Side-chain replacements in a minibinder against a predicted thioesterase

A tyrosine at the start of a helix, close to an exposed β-strand, marked the binding site on the target, a predicted thioesterase from Alphaproteobacteria. All structures and binding effects described here were computed, and none was measured in a laboratory.

Target sequence: MAVFTKTVPVRFEDCDPAGIGFYPRILMMVNRLIEDFFDEALGYPWRQLHGVERRAVPTVRLEVDFKGPLRQGDALTLDLRVLKVGRSAFTVAVTGAVGGDERFVSTQVLVYTTAGSEVAALPMPDSLRSALGRYHPQ

Starting binder sequence: RRVSAKVKGSDGVPPFPRSWDAKLRIDFKIVKSDDDDDDDSLLIFDIFYEDKKDPRAKLEPTIVMELDDDDDPSRAFVEVLEELERLFSSV

A model of the two together, with the target as the first chain:
């Protein structure tokens, strides 16, 4: 169904000395995409989630398969899809491509939890489940 | 500050992984402290990096992060990525 898409530059600071994208920096871009997804697509900004509701959505599993190099100056197109919506957890896929060529594929499992020092899984509110459903295949 | 790392099964820092040479998996666990005087949760991140050209060249760091009352568990992932950046940049 819906796909949330952003195109971001791979910058000098995202690369090793040979100009090849450094994977922790690339994954920080994926994290930013997920935050933007909440803010821009779901209408559920992080500030509302944590600062007002005292909730969090930590990642509990990440898998990435890097398929080709990212280089300084690449325009990296990031596509986010929701693969699964459970009671407390949801799964997103984020793919990164340059000029239509996939450079990585990833999945993340995120869990809706309490915030602060004592972290526990909670059922997602209906508003969040409904918003995620707009980006989930039928 | 509350983030520490242990590199399992390695005598040194691994070859610098690149965005085209690797499969990566990160597993997270949330556990409570064993100390009854300490309410803080621990986040344990087990990272499984595998070089595609040499599957026996693996790196399995474990990163432990303590959370306090002000922490947002959603940001723990960023702190783990920052620690990985630090570990690999020392090579």
């Amino acid at each position: 169904m819906a796909v949330f898409t952003k195109t971001v530059p791979v910058r000098f600071e995202d690369c090793d000395p040979a100009g090849i994208g450094f994977y922790p920096r690339i994954l920080m871009m994926v994290n930013r995409l997920i935050e933007d997804f909440f803010d821009e697509a779901l209408g559920y900004p992080w500030r509302q989630l944590h600062g007002v509701e005292r909730r969090a959505v930590p990642t509990v599993r990440l898998e990435v398969d890097f398929k080709g190099p990212l280089r300084q100056g690449d325009a990296l197109t990031l596509d986010l899809r929701v693969l699964k919506v459970g009671r407390s957890a949801f799964t997103v896929a984020v793919t990164g491509a340059v000029g239509g060529d996939e450079r990585f594929v990833s999945t993340q499992v995120l869990v809706y939890t309490t915030a602060g020092s004592e972290v526990a899984a909670l059922p997602m509110p209906d508003s969040l489940r409904s918003a995620l459903g707009r980006y989930h295949p039928q | 500050r509350r983030v520490s790392a242990k590199v399992k099964g390695s005598d040194g820092v691994p070859p610098f992984p690149r965005s085209w040479d690797a499969k990566l998996r990160i597993d997270f666990k949330i556990v409570k402290s064993d100390d009854d005087d300490d309410d803080d949760s621990l986040l344990i991140f087990d990272i499984f990096y595998e070089d595609k050209k040499d599957p026996r060249a693996k790196l399995e760091p474990t990163i432990v992060m303590e959370l306090d009352d002000d922490d947002d568990p959603s940001r723990a992932f960023v702190e783990v990525l920052e620690e990985l950046e630090r570990l690999f940049s020392s090579v």

In the 91-residue starting design, the binder's second strand paired with the target strand from Val60 to Phe66. The binder's helix lay against target Phe22, Leu27 and Met28, and its loops reached the target loop around Ser117. Each trial applied replacements to the running best, initially this design, and was compared with it.

In trial 1, introducing Asp27Lys and Ser74Asp was predicted to leave binding about the same, and neither was kept. Binder position 27, on the pairing strand, lost its salt bridge to target Arg61. In the helix, Asp74 kept the serine's hydrogen bond to the target Val57 backbone and added one to target His50. The loss and gain may have offset each other, or both may have mattered little.

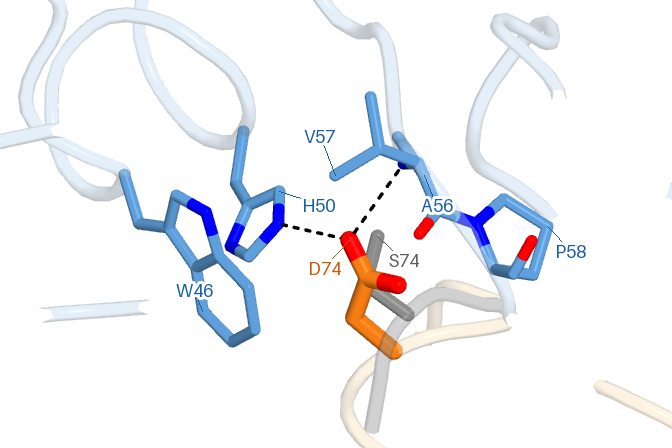
Ser74Asp near target Trp46, His50, Ala56, Val57 and Pro58, with the old side chain gray, the new one orange and target residues blue. The close-ups each come from a single predicted structure, whose polar contacts are dashed; the text goes by what most predictions agree on, which may be fewer bonds.

For the Ala22Met, Leu24Tyr and Lys52Asn variant of trial 2, predicted binding strength persisted, and the running best was unchanged. Both strand positions kept their backbone hydrogen bonds, and the larger Tyr24 also reached target Phe66. Asn52, in a binder loop, gave up the lysine's salt bridge to target Asp65 without evident net cost.

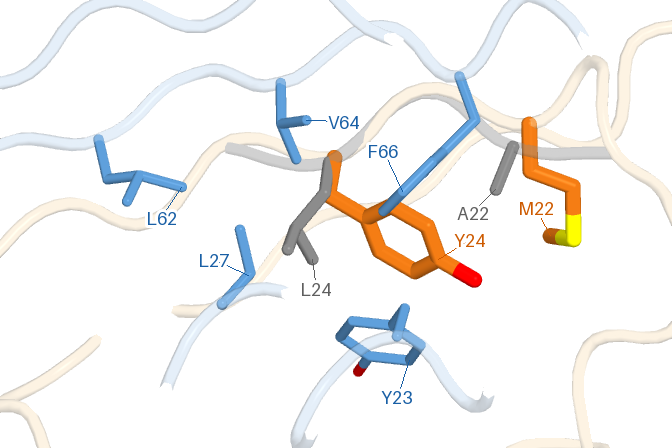
Leu24Tyr and Ala22Met near target Tyr23, Leu27, Leu62, Val64 and Phe66.

Trial 3, Ser19Ala with Asp40Ala, was classed as neutral for predicted affinity and set aside. Ser19 had made no lasting contact, whereas Ala19 packed against target Tyr23 and Phe66 and formed a backbone hydrogen bond with target Gly21. Position 40 only grazed target Ser117 in either form. The added loop contacts brought no overall benefit.

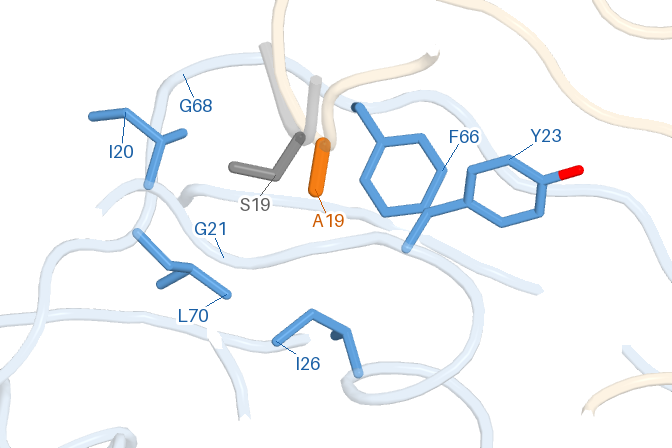
Ser19Ala near target Gly21, Tyr23 and Phe66.

When Lys32Glu and Asp69Glu were introduced in trial 4, modelled binding stayed about the same, and neither was retained. Position 32 lost a marginal contact with target Glu118. The longer Glu69 still hydrogen-bonded to target Ser117 but no longer to target Arg54, suggesting that the latter bond was dispensable.

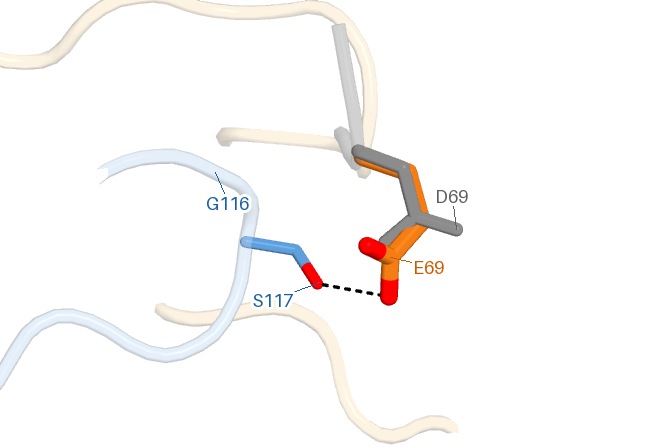
Asp69Glu beside target Gly116 and Ser117.

For the Phe28Leu and Asp68Tyr variant of trial 5, predicted binding strength grew, and it became the running best. On the pairing strand, Leu28 kept the backbone hydrogen bond and packing with target Val60 but shed the phenylalanine's contacts with target Thr59 and Arg61. Tyr68, in a loop, preserved the backbone bond to target Ser117. A smaller side chain may have suited the strand edge, although the contacts did not explain the gain.

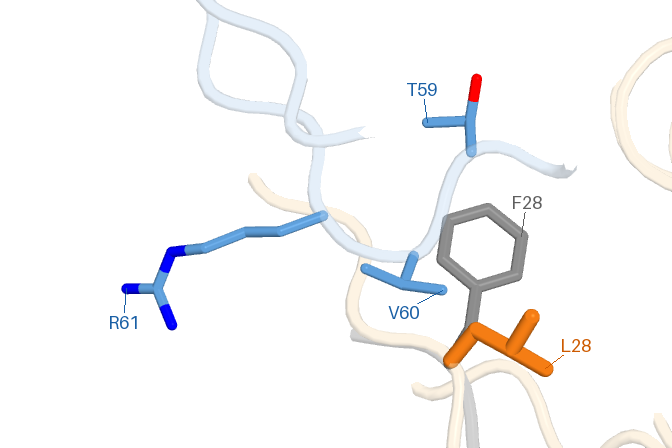
Phe28Leu beside target Thr59, Val60 and Arg61.

Trial 6, Tyr49Ile with Asp72Asn, was predicted to enhance affinity, and both replacements were carried forward. Ile49, on the third strand, largely withdrew from target Tyr23, against which the tyrosine had packed. Asn72, just before the binder's helix, stayed against target His50 and added a hydrogen bond to the target Arg55 backbone. An amide can donate such a bond where a carboxylate cannot, which may have contributed.

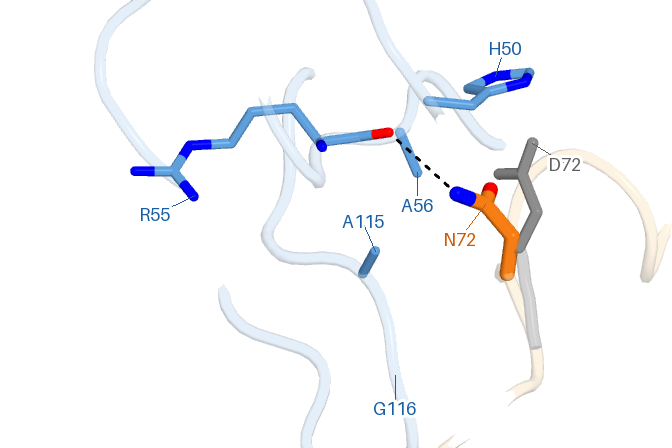
Asp72Asn near target His50, Arg55 and Ala56.

Introducing Tyr68Phe and Val78Ile in trial 7 left expected binding about the same, and the running best stood. Removing the hydroxyl at position 68 did not disturb its backbone bond to target Ser117. In the helix, isoleucine, like valine, only brushed target Met28 and Asn31.

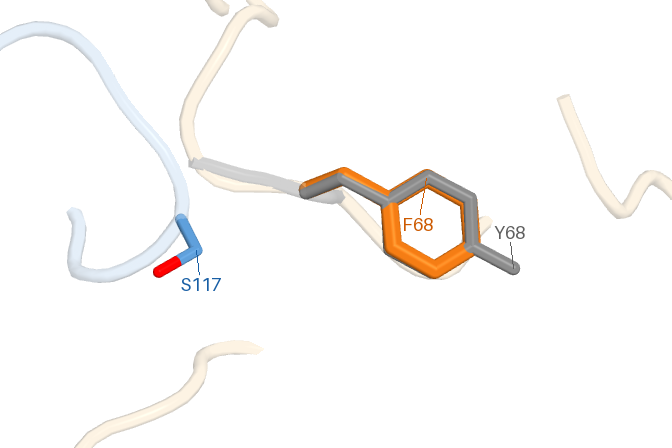
Tyr68Phe beside target Ser117.

For the Trp20Val, Pro73Val and Ser74Thr variant of trial 8, computed binding strength held steady, and it was not adopted. Val20 kept target Pro69 but lost the tryptophan's contacts with target Ile20 and Gly68. At the start of the helix, Val73 retained target Pro58 and Val119 while losing Ala56 and Ala115. Thr74 preserved the serine's hydrogen bonds and added packing against target Trp46 and Val57, possibly compensating.

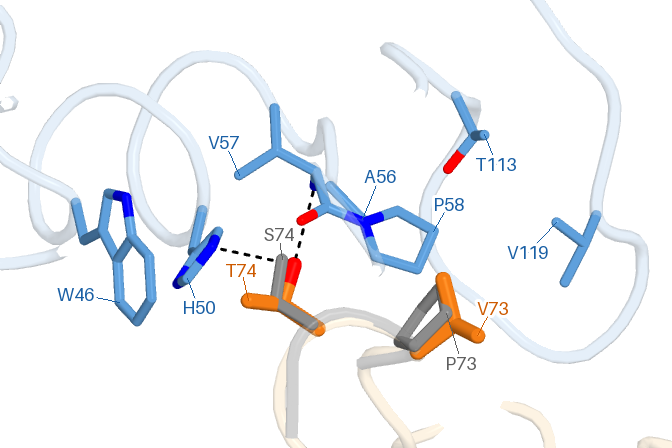
Pro73Val and Ser74Thr near target Trp46, His50, Val57, Pro58 and Val119.

Trial 9, Ala22Trp with Tyr68Gly, was classed as neutral for predicted affinity and discarded. Trp22 added packing against target Tyr23 and Phe66 while keeping the strand hydrogen bond. Glycine at position 68 still bonded to target Ser117, as expected of a contact made through the main chain.

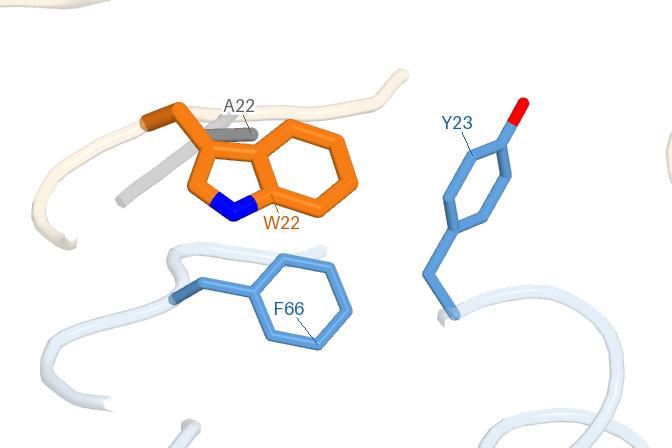
Ala22Trp beside target Tyr23 and Phe66.

When Ser4Thr, Ser19Ala and Glu85Asp were introduced in trial 10, predicted binding improved, giving a new running best. Position 4 remained off the interface. Ala19 kept the packing against target Tyr23 that serine made in this background, but lost its hydrogen bond to target Gly21. In the helix, the shorter Asp85 stopped packing against target Arg25 yet retained the salt bridge to it. These contacts offered no clear reason for the improvement.

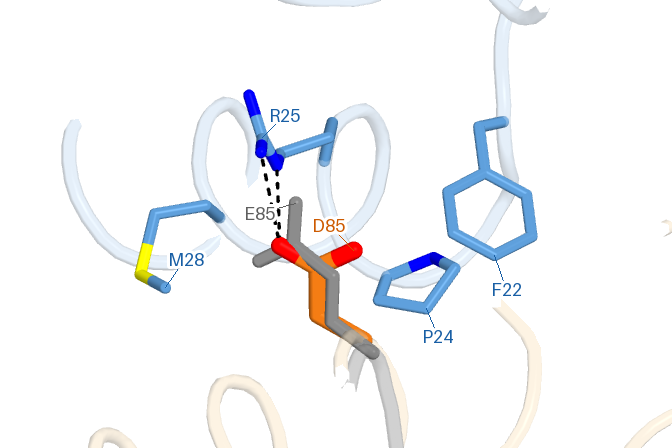
Glu85Asp near target Phe22, Pro24, Arg25 and Met28.

For the Val64Thr and Tyr68Asp variant of trial 11, predicted binding strength persisted, and neither replacement was kept. Binder position 64 made no stable target contact, and the restored Asp68 kept the backbone bond to target Ser117. This suggested, without isolating it, that Phe28Leu had mattered more than Asp68Tyr in trial 5.

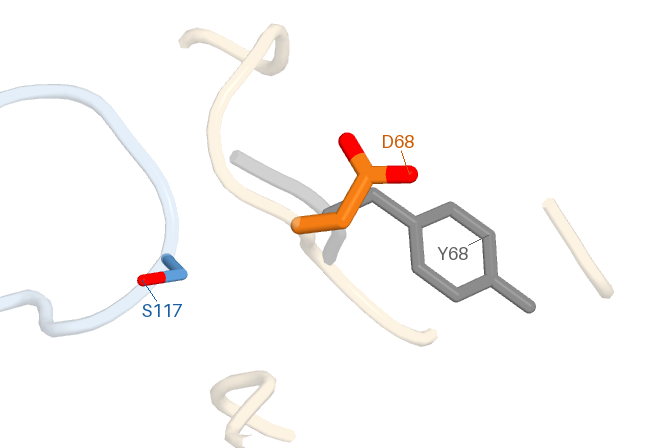
Tyr68Asp beside target Ser117.

Trial 12, Leu24Tyr with Ile26Thr, was predicted to reduce affinity sharply and was rejected. Tyr24 exchanged the leucine's contacts with target Leu27 and Leu62 for Tyr23 and Phe66, while the smaller, polar Thr26 also stopped packing against target Leu62. Binder Trp20 and Ala22 lost their backbone bonds to the target. Because Leu24Tyr had been tolerated in trial 2, the likelier cause was Ile26Thr or the combination, which left neither side chain covering that hydrophobic leucine.

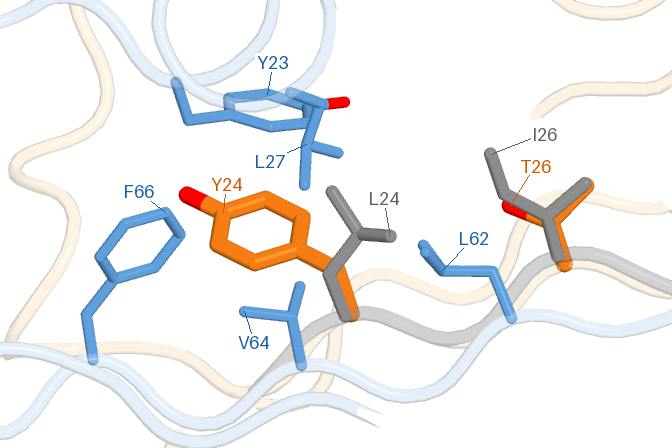
Leu24Tyr and Ile26Thr near target Tyr23, Leu27, Leu62, Val64 and Phe66.

Introducing Lys52Gln and Glu82Asp in trial 13 weakened modelled binding, so both were dropped. The neutral glutamine lost the lysine's salt bridge to target Asp65 and its hydrogen bond to the target Phe66 backbone. In the helix, the shorter Asp82 scarcely reached target Met28, against which glutamate had packed. Either loss could have contributed, although the variant in trial 2 had tolerated removal of the lysine.

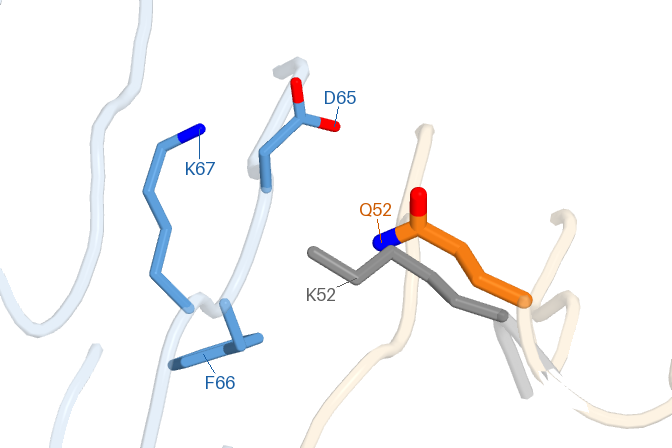
Lys52Gln near target Asp65, Phe66 and Lys67.

For the Asn72Arg and Pro73Trp variant of trial 14, predicted binding strength shrank greatly, and the running best stood. Arg72 lost the asparagine's contacts with target His50 and Arg55. Trp73 gained hydrogen bonds to target Thr113 and Thr114 but left Ala56, and binder Asp39 and Asp40 lost contacts with the same target loop. Two bulky residues may have crowded a corner that had accepted valine at position 73.

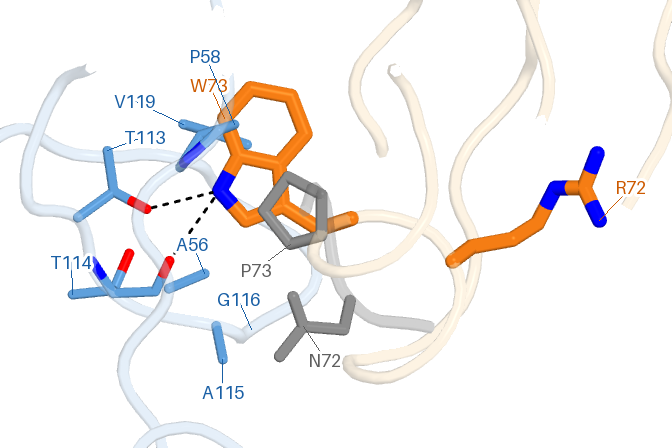
Pro73Trp and Asn72Arg near target Ala56, Pro58, Thr113, Thr114 and Val119.

Trial 15, Trp20Ser with Ile30Met and Glu83Lys, was classed as reducing predicted affinity and was not kept. Ser20 still touched target Gly68 and Pro69 but lost the packing against target Ile20 and the backbone bond to Gly68. Met30 packed against target Val119 as isoleucine had, and position 83 remained out of contact. Since valine had been tolerated at position 20, a loss of hydrophobic character there was one possible cause.

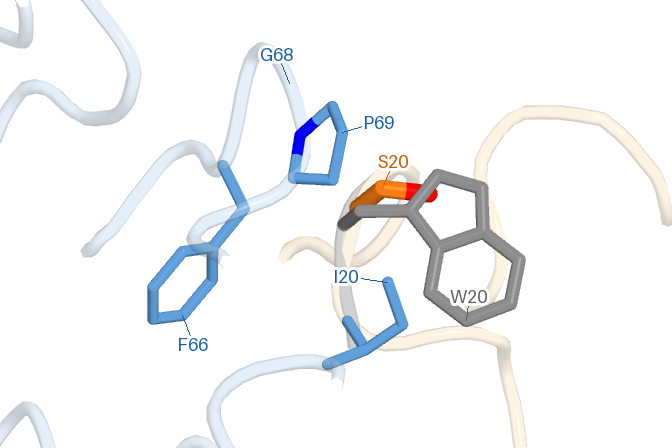
Trp20Ser near target Ile20, Phe66, Gly68 and Pro69.

When Tyr68Met, Asp71Ala and Phe88Lys were introduced in trial 16, expected binding weakened, and the variant was rejected. Both loop positions kept their backbone bonds, to target Ser117 and Gly116 respectively. Near the end of the helix, Lys88 still touched target Phe22 but lost Tyr23. Placing a charge against these aromatic rings was a plausible cause, though it was not tested alone.

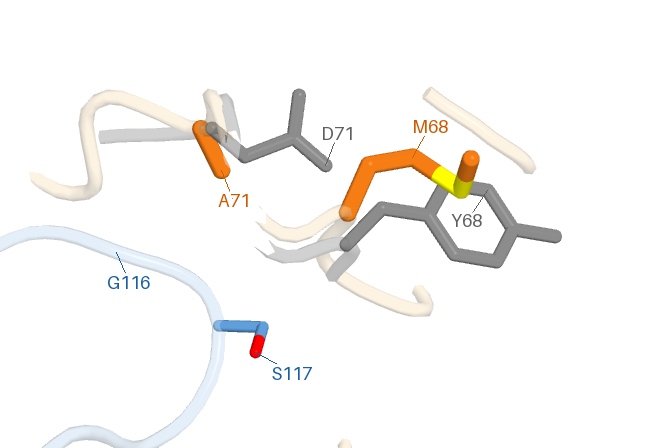
Asp71Ala and Tyr68Met beside target Gly116 and Ser117.

For the Leu67Met, Phe77Tyr and Glu82Arg variant of trial 17, predicted binding strength grew, and it became the running best. The flexible Met67, on the fifth strand, packed against target Ser117 and Val119, which leucine had only grazed. Tyr77 kept target Thr59 and exchanged Leu62 for Asn31, a polar neighbor that may have suited its hydroxyl. Arg82 packed against target Met28 as glutamate had, consistent with length mattering more than charge there. The individual contributions were not separated.

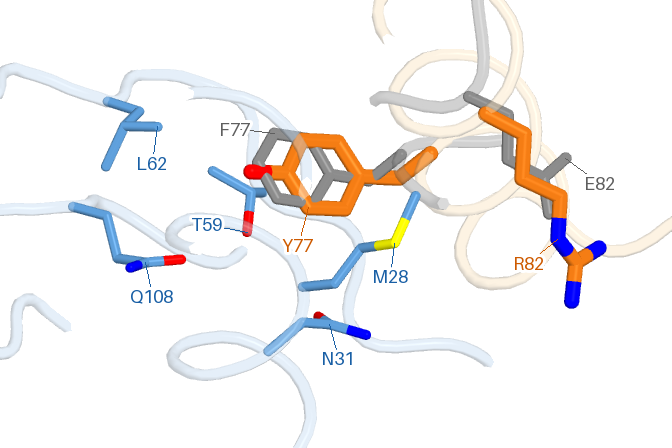
Phe77Tyr and Glu82Arg near target Met28, Asn31, Thr59 and Leu62.

Trial 18, Lys52Leu with Met65Val, was predicted to reduce affinity greatly and was discarded. Leucine could form neither the salt bridge to target Asp65 nor the hydrogen bond to target Phe66, and binder residues 17 to 19 lost their hydrogen bonds to target Tyr23. Binder position 65 made no stable target contact in either form, but could have acted through the binder's fold. Given trial 2, loss of the lysine may not have been the whole explanation.

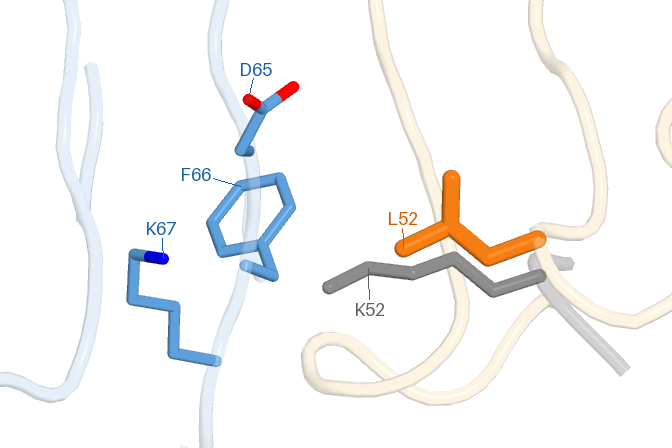
Lys52Leu near target Asp65, Phe66 and Lys67.

Introducing Asp27Asn and Asp36Pro in trial 19 left predicted binding about the same, and neither was retained. Loop position 36 stayed away from the target, while Asn27 lost the salt bridge to target Arg61. Together with trial 1, this suggested that the bridge contributed little.

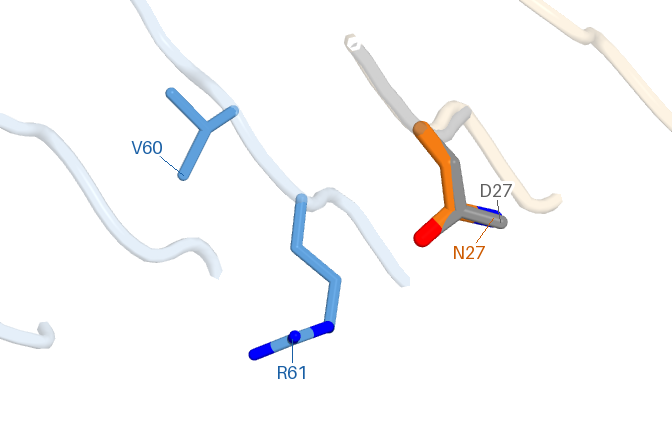
Asp27Asn beside target Val60 and Arg61.

The overall best design came from trial 17 and carried Ser4Thr, Ser19Ala, Phe28Leu, Tyr49Ile, Leu67Met, Asp68Tyr, Asp72Asn, Phe77Tyr, Glu82Arg and Glu85Asp. It was predicted to bind far better than the starting design, with a confidently modelled interface.

Final binder sequence: RRVTAKVKGSDGVPPFPRAWDAKLRIDLKIVKSDDDDDDDSLLIFDIFIEDKKDPRAKLEPTIVMEMYDDDNPSRAYVEVLRELDRLFSSV

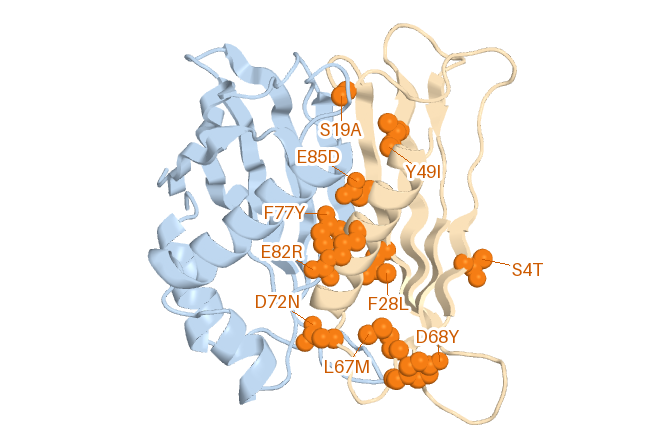
The final complex, with the target pale blue, the binder pale orange and side chains that differ from the start as orange spheres.

Overall, the predictions favored a binder strand paired with target Val60 to Phe66, carrying hydrophobic Leu24 and Ile26 near target Leu27 and Leu62, and Leu28 against target Val60. At the start of the binder's helix, they favored a hydrogen-bond donor such as Asn72 for the target Arg55 backbone and a compact residue at position 73. Along the helix, the preferred set was Tyr77 near target Asn31, a long side chain at 82 against target Met28, an acid at 85 facing target Arg25 and an aromatic at 88 against target Phe22. They also favored a hydrophobic residue at binder position 20 beside target Pro69, Met67 against target Val119 and Lys52 opposite target Asp65. Binder positions 22 and 68, which bonded through the backbone, accepted varied side chains, and the acid at 27 appeared optional.

The changes to avoid, each inferred from combined replacements, were small polar residues at binder positions 20 and 26, bulky residues at 72 and 73 together, lysine at 88 and, less certainly, removal of Lys52.